# Side-chain replacements in a nanobody against YoeB

The target is the bacterial toxin YoeB.

Target sequence: MKLIFSEQSWSDYLYWQQIDKKIIKRINELIKDIKRTPFSGIGKPEPLKHNLAGFWSRRITDEHRLIYRITDSAIEIASCRYHY

Starting nanobody sequence: EVQLVESGGGVVQPGRSLRLSCAASGFSLRYYVMHWVRQAPGKGLEWIGNIAFGGVTEYNPSLKSLVTISRDDSTNTLYLQMNSLRAEDTAIYYCARQERTLDLNAPVEFDSWGKGTLVTVSS

Folding the sequences together gives this model.
């Protein structure tokens, strides 16, 4: 299964890599758990709606979310900074 | 080749129920946001609702109590259940696939449509 980052989410990932390695570790834990169980698990997964239908959210911290989508071949990360 | 084929339309009496089907091929509908849209004679398109990954549904508030969207991943088929049909529900009913994008600010666009199935509600 591929892991795909958008331009935004890759920029977010690099930001965290420089600023806070605990956040990177948390993001990596979330991604592993998404592979195992896309709809449930750590980070209080919830589906997004309206213009964001098809995406899911998991909590990184109170202020930050991992926004992702599952396809037949990939986990696609749309954002991993801020609250959407 | 991506294809969507609606079926189940026809002439029905007011007050009856009807289930429409949309057979998908060339992709797995489980991983896309799928929509039902209708067009009454002489009118514009009216959004009915969608179903997304995980079985999550949304509906047009004006139709919410009358319709249910579901899917069967094993047959790759999308459904629209309509209840208590009225003359104003006469329309061509389409299923449509939402284009995927990772841009969270992009507008919703549809990249595949069926040809539609006609439902006529008449006594």
């Amino acid at each position: 299964m591929k892991l795909i980052f958008s331009e935004q989410s890759w920029s977010d990932y690099l930001y965290w890599q420089q600023i806070d390695k605990k956040i990177i570790k948390r993001i990596n834990e979330l991604i592993k758990d998404i592979k195992r169980t896309p709809f449930s698990g750590i980070g209080k997964p919830e589906p997004l709606k309206h213009n964001l239908a098809g995406f899911w959210s998991r909590r990184i911290t109170d202020e930050h979310r991992l926004i992702y989508r599952i396809t037949d071949s990939a986990i696609e990360i749309a954002s991993c900074r801020y609250h959407y | 080749e991506v294809q969507l084929v609606e079926s189940g339309g026809g002439v029905v009496q007011p007050g009856r129920s009807l289930r429409l089907s949309c057979a998908a091929s060339g992709f797995s509908l489980r991983y896309y946001v799928m929509h039902w849209v209708r067009q009454a004679p002489g009118k514009g398109l009216e959004w009915i609702g969608n179903i997304a990954f995980g079985g999550v549904t949304e509906y047009n508030p004006s139709l919410k109590s009358l319709v249910t969207i579901s899917r069967d991943d094993s047959t790759n088929t999308l459904y629209l259940q309509m209840n208590s049909l009225r003359a104003e529900d006469t329309a061509i009913y389409y299923c449509a696939r939402q284009e995927r994008t990772l841009d969270l600010n992009a507008p919703v666009e549809f990249d595949s449509w069926g040809k539609g199935t006609l439902v006529t509600v008449s006594s």

All structures and binding effects described here come from computation, not measurement.

## Glu58Gln

The Glu58Gln variant's predicted grip on the target is looser than that of the starting design, which remains the baseline. In CDR2, Glu58 lies against target Lys49 and His50 and hydrogen-bonds to both the backbone and side chain of His50. Glutamine keeps only the Lys49 contact and the backbone bond, suggesting that a carboxylate better suits this basic loop.

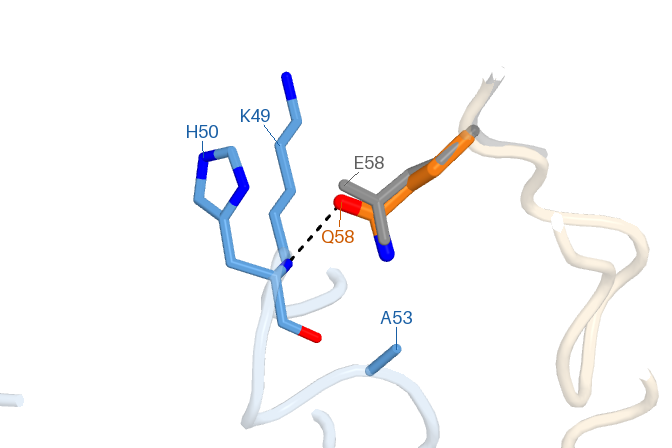
Glu58Gln is shown with the old side chain in gray, the new in orange, and target Lys49, His50 and Ala53 in blue. In every panel, a dashed line is a polar contact in that particular model; only those that persist from model to model count as bonds in the text.

## Tyr31Arg

Tyr31Arg is predicted to bring a large loss in affinity and is dropped. The CDR1 tyrosine rests on target Ile70, Thr71 and Asp72. With arginine, the complex cannot be modelled reliably, so no new contacts are available to explain the loss.

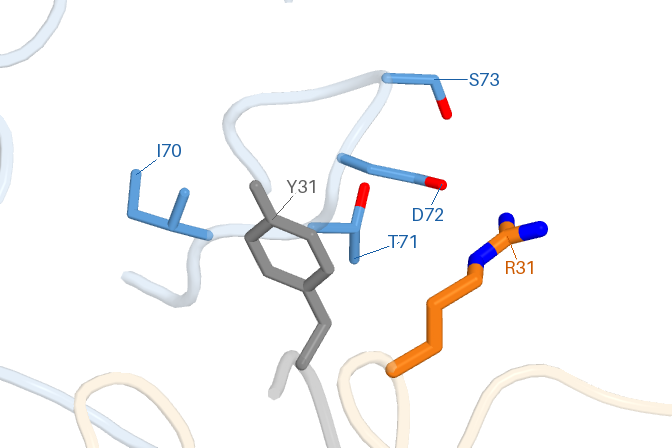
Tyr31Arg is shown with target Ile70, Thr71, Asp72 and Ser73.

## Val56Leu + Arg100Ser

With Val56Leu + Arg100Ser, the binder is expected to be about on par with the baseline, which stays unchanged. In CDR2, leucine touches target Pro47 as valine does. In CDR3, serine trades arginine's packing against target Arg69 and Thr71 for a hydrogen bond to Arg69. That bond may also offset the contacts that binder Tyr31 and Phe53 lose with target Ile70 and Pro38, respectively.

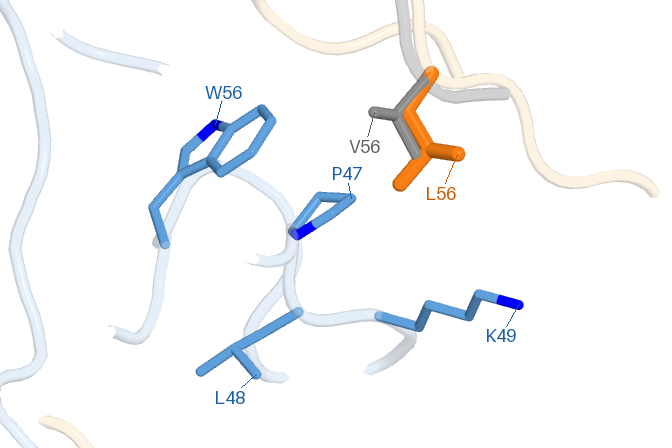
Val56Leu is shown with target Pro47, Leu48, Lys49 and Trp56.

## Ala52Tyr + Leu104Lys

Predicted binding goes down sharply with Ala52Tyr + Leu104Lys, and neither is kept. In CDR2, Ala52 only grazes target Gly54, whereas tyrosine reaches target Pro47, Ala53 and Gly54 and bonds to the Leu48 backbone. In CDR3, Leu104 sits among target Leu52, Phe55, Ile67, Ala78 and Tyr84; lysine loses the last three and gains Ser79. A charge in this hydrophobic pocket is plausibly costly, although the tyrosine may contribute.

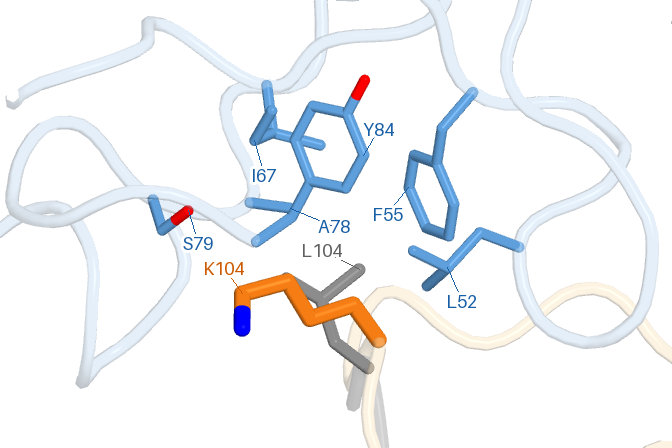
Leu104Lys is shown with target Leu52, Phe55, Ile67, Ala78, Ser79 and Tyr84.

## Phe53Gln + Arg100Gln

The computed verdict on Phe53Gln + Arg100Gln is that it stabilizes binding, and it becomes the baseline. In CDR2, Phe53 contacts target Pro38, Phe39 and Ile70; Gln53 contacts target Phe39 and Gly54, and its backbone hydrogen-bonds to target Trp56. Binder Gln100 keeps target Arg69 but loses Thr71. The new bond could help, as could removing a positive charge beside Arg69, but the two effects are not separated.

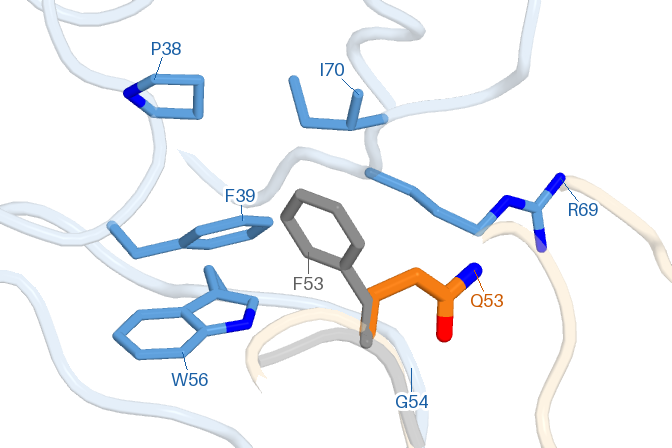
Phe53Gln is shown with target Pro38, Phe39, Gly54, Trp56 and Ile70.

## Gln53Asn

In silico, Gln53Asn should lower affinity, so glutamine stays. Asparagine still meets target Phe39 and Gly54 and adds a hydrogen bond to the Ile70 backbone. However, target Trp56 loses both its bond to the binder backbone and its contact with binder Val56, which may outweigh the addition.

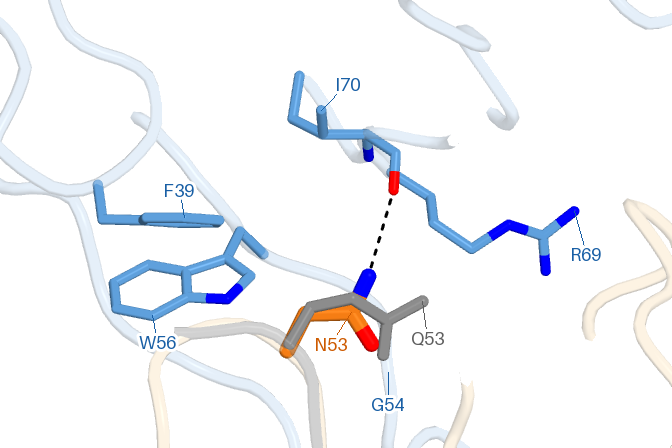
Gln53Asn is shown with target Phe39, Gly54, Trp56 and Ile70.

## Ala52Phe + Leu102Tyr

The Ala52Phe + Leu102Tyr variant's modelled grip is far looser, and it is discarded. In the baseline, binder Ala52 skims target Gly54, while Leu102 in CDR3 nestles against target Ser6, Phe55, Glu76 and Ala78. The variant has no dependable bound structure, so crowding by either ring is only a conjecture.

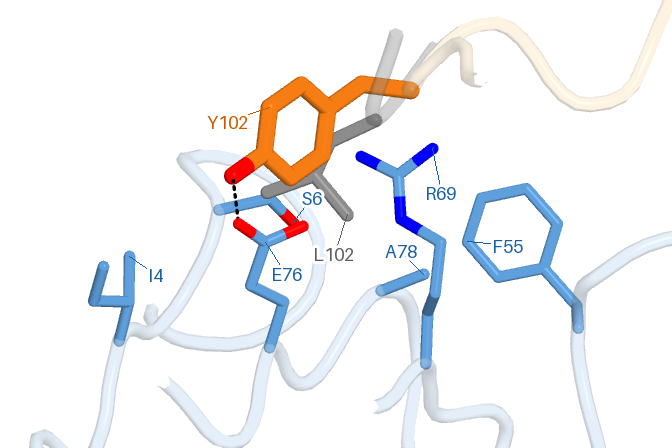
Leu102Tyr is shown with target Ser6, Phe55, Glu76 and Ala78.

## Gly54Arg + Leu102Gly

Gly54Arg + Leu102Gly reads as a large loss in predicted affinity and is not retained. Arginine in CDR2 packs against target Phe39 and Trp56, which glycine hardly reaches, but binder Gly102 makes only glancing contacts at leucine's site. Binder Gln53 gains a bond to the target Gly54 backbone, while it and binder Val56 disengage from target Trp56. Vacating the leucine site is a likely cause, though not an isolated one.

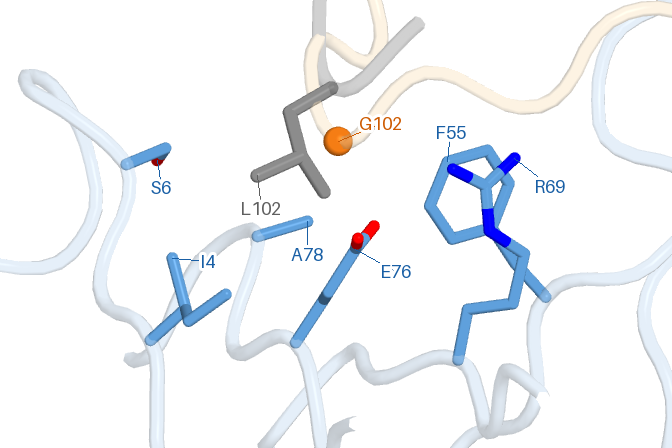
Leu102Gly is shown with target Ser6, Phe55, Arg69, Glu76 and Ala78.

## Glu99Arg

Glu99Arg gives a binder predicted to be roughly level with the baseline, which is retained. Neither side chain at this CDR3 position touches the target consistently, which probably explains why reversing the charge matters so little.

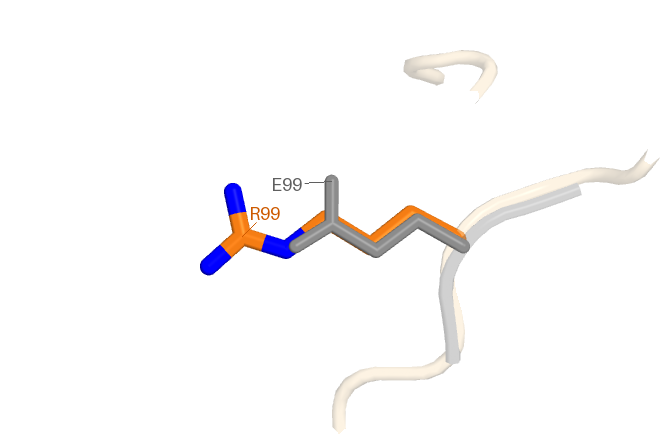
Glu99Arg is shown with no target residue near enough to draw.

## Leu102Val

With Leu102Val, computed binding goes down, and leucine stays. Valine retains target Ser6 and Ala78 but no longer reaches Phe55 or Glu76. The shorter side chain appears to underfill the site, and a new bond from binder Gln53 to the target Ile70 backbone does not compensate.

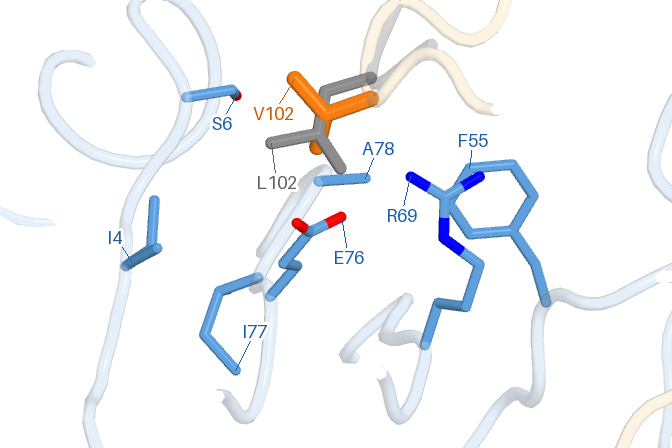
Leu102Val is shown with target Ser6, Phe55, Glu76 and Ala78.

## Val56Trp

Val56Trp is computed to destabilize binding and is set aside. The baseline's valine touches target Pro47 and Trp56, whereas the new indole touches target Pro47 and Lys49. The bulky ring may fit less well than a compact aliphatic group, although this exchange of contacts does not settle the cause.

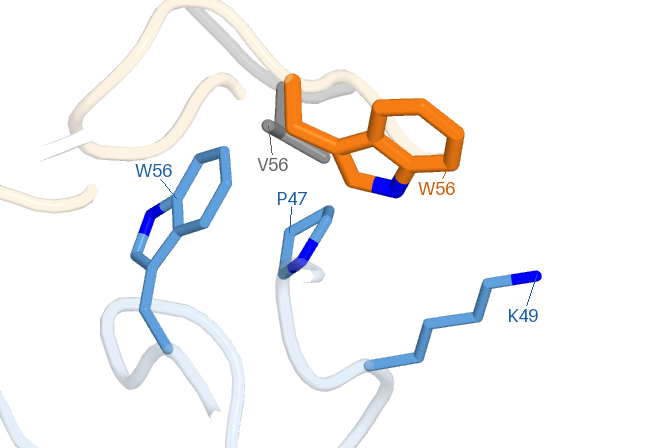
Val56Trp is shown with target Pro47, Lys49 and Trp56.

## Tyr32Arg + Gln100Leu

In silico, Tyr32Arg + Gln100Leu should leave affinity about the same, and the baseline stands. Position 32 in CDR1 makes no lasting target contact with either residue. Binder Leu100 leans on target Arg69 as glutamine does, suggesting that this contact needs no polar group. Binder Gln53 gains a bond to the target Ile70 backbone without evident net benefit.

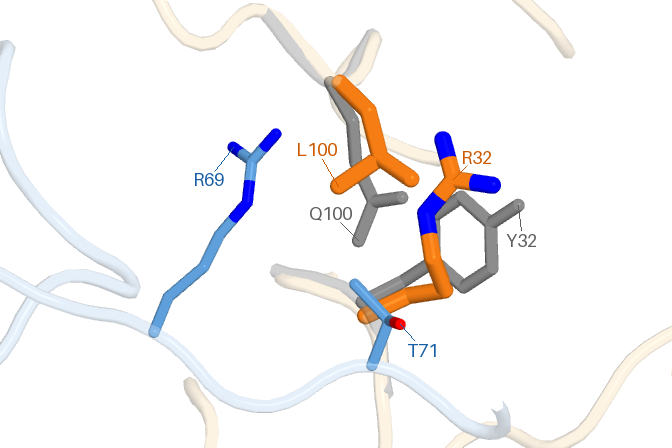
Gln100Leu and Tyr32Arg are shown with target Arg69 and Thr71.

## Gln53Gly + Glu58Ile

The predicted grip of Gln53Gly + Glu58Ile is much looser, and the pair is dropped. It removes the glutamine that lies against target Phe39 and Gly54, along with the carboxylate that bonds to target His50. Losing two CDR2 anchors could account for the result, but the variant's placement is too uncertain to confirm this.

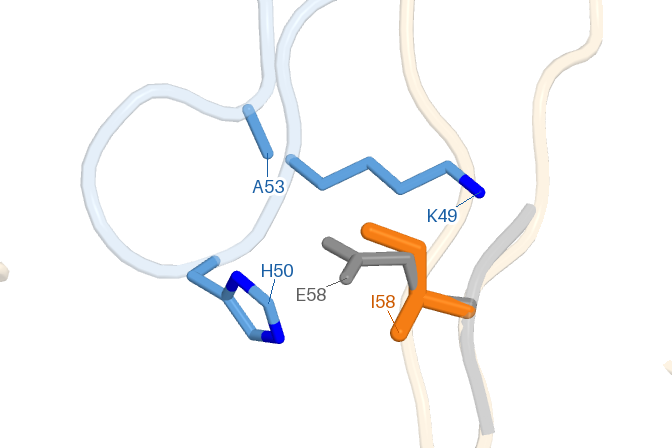
Glu58Ile is shown with target Lys49, His50 and Ala53.

## Val56Gln + Leu104Met

A loss in affinity is expected for Val56Gln + Leu104Met, so neither carries forward. Glutamine keeps target Pro47 but loses target Trp56. Methionine contacts the same pocket residues as leucine, and binder Gln98 gains a bond to the target Ala53 backbone. The contacts explain little here; glutamine's polarity or methionine's greater flexibility could be responsible.

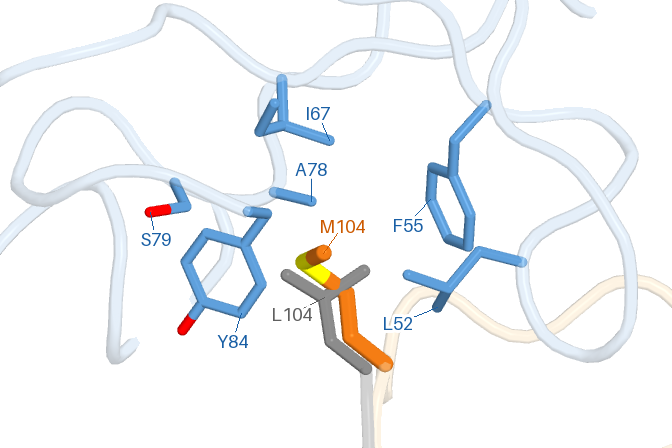
Leu104Met is shown with target Leu52, Phe55, Ile67, Ala78 and Tyr84.

## Gln53Asn + Thr101Trp

Gln53Asn + Thr101Trp is predicted to make a poorer binder and is not adopted. Asparagine again exchanges the bond to target Trp56 for one to the Ile70 backbone, and here also loses target Gly54. In CDR3, tryptophan preserves threonine's backbone bond to target Arg69 and adds no contact. Since Gln53Asn is unfavorable alone, it may suffice to explain the result.

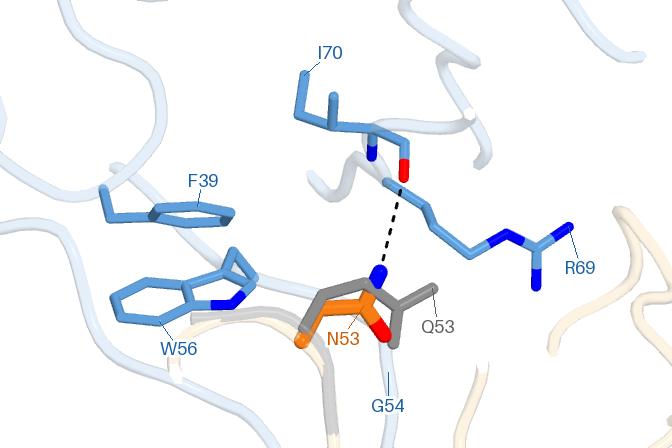
Gln53Asn is shown with target Phe39, Gly54, Trp56, Arg69 and Ile70.

## Thr101Ser + Leu102Phe

Modelled binding stays about level with Thr101Ser + Leu102Phe, leaving the baseline in place. Serine maintains the backbone bond to target Arg69. Phenylalanine keeps target Ser6, Glu76 and Ala78, gives up Phe55, and adds Ile4, Phe5 and Ile77. The site seems to accept a larger hydrophobe, though wider contact brings this pair no clear advantage.

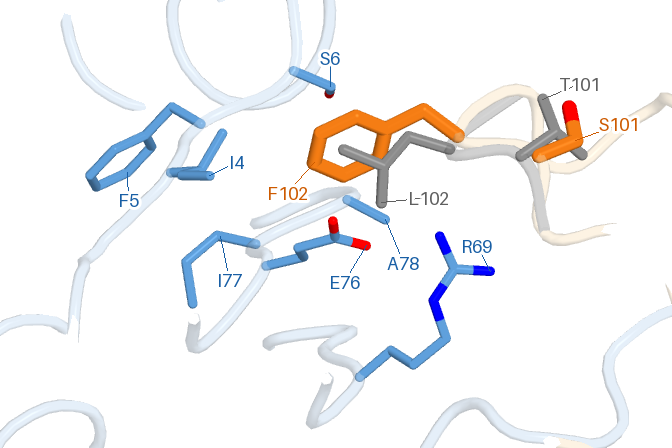
Leu102Phe and Thr101Ser are shown with target Ile4, Phe5, Ser6, Arg69, Glu76, Ile77 and Ala78.

## Gln53Thr + Glu58Asp

The predicted effect of Gln53Thr + Glu58Asp is destabilizing, and neither is kept. Threonine preserves the target Phe39 contact and the backbone bond to Trp56, and bonds to the target Gly54 backbone instead of packing there. Aspartate still bonds to the target His50 side chain, but loses the bond to its backbone and the packing against Lys49 and His50. The acid's shorter reach is a plausible cause, though threonine may share in it.

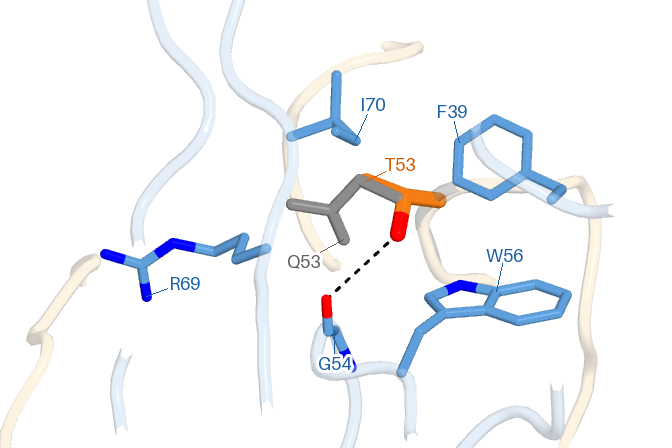
Gln53Thr is shown with target Phe39, Gly54, Trp56 and Ile70.

## Gly54Pro

In silico, Gly54Pro should raise affinity, and it joins the baseline. Proline settles against target Phe39 and Trp56, which glycine only brushes. Binder Gln53 shifts its packing from target Gly54 to Ile70 and bonds to that residue's backbone. Binder Leu102 gains target Arg69, while binder Val56 loses target Trp56. The proline ring probably suits these aromatic neighbors and may also stiffen CDR2.

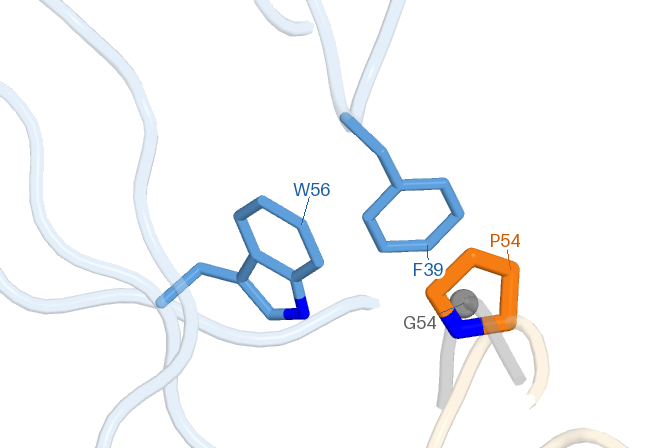
Gly54Pro is shown with target Phe39 and Trp56.

## Tyr31Ala + Leu104Ile

The Tyr31Ala + Leu104Ile variant's computed grip is looser, so the baseline holds. Alanine gives up tyrosine's packing against target Thr71 and Asp72, scarcely reaching the latter. Isoleucine keeps target Leu52, Phe55 and Tyr84 but misses Ile67 and Ala78. Binder Gln53 and Leu102 also lose packing against target Ile70 and Arg69, respectively. Together these losses appear to outweigh a new salt bridge from binder Arg30 to target Asp72.

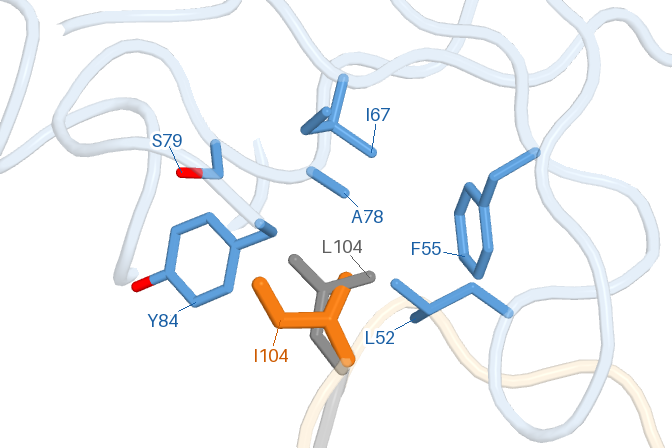
Leu104Ile is shown with target Leu52, Phe55, Ile67, Ala78 and Tyr84.

## Phe53Gln + Gly54Pro + Arg100Gln

The best design overall carries Phe53Gln + Gly54Pro + Arg100Gln. It is predicted to bind far better than the starting nanobody, and its interface is modelled with confidence.

Final sequence: EVQLVESGGGVVQPGRSLRLSCAASGFSLRYYVMHWVRQAPGKGLEWIGNIAQPGVTEYNPSLKSLVTISRDDSTNTLYLQMNSLRAEDTAIYYCARQEQTLDLNAPVEFDSWGKGTLVTVSS

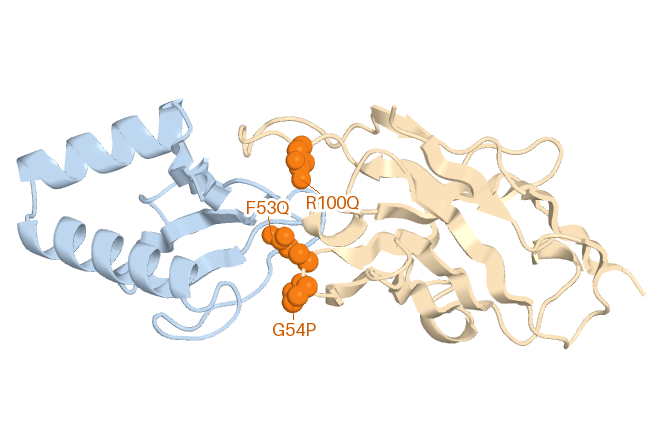
The whole complex is shown with YoeB in pale blue, the nanobody in pale orange, and binder Gln53, Pro54 and Gln100 as orange spheres.

## What YoeB wants from a binder

In CDR3, the predictions favor two leucines. Leu104 fills the hydrophobic pocket of target Leu52, Phe55, Ile67, Ala78 and Tyr84. Leu102 spans the neighboring site around target Ser6, Phe55 and Glu76, where phenylalanine is tolerated alongside Thr101Ser. Beside target Arg69, binder position 100 accepts uncharged side chains, and position 101 bonds through its backbone.

In CDR2, they favor Gln53, hydrogen-bonded to target Ile70 and, through its backbone, to Trp56, followed by Pro54 against target Phe39 and Trp56. They also favor a modest aliphatic residue at binder position 56 on target Pro47, and glutamate at 58 to reach target Lys49 and His50. In CDR1, they support keeping Tyr31 over target Thr71 and Asp72.

Single replacements argue against arginine at binder position 31, asparagine at 53, tryptophan at 56, glutamine at 58 and valine at 102. Paired replacements argue, less directly, against aromatic residues at 52, a shorter or nonpolar residue at 58, glycine at 102, and lysine, methionine or isoleucine at 104. Across these variants, an added hydrogen bond or salt bridge seldom preserves predicted binding when established packing is lost.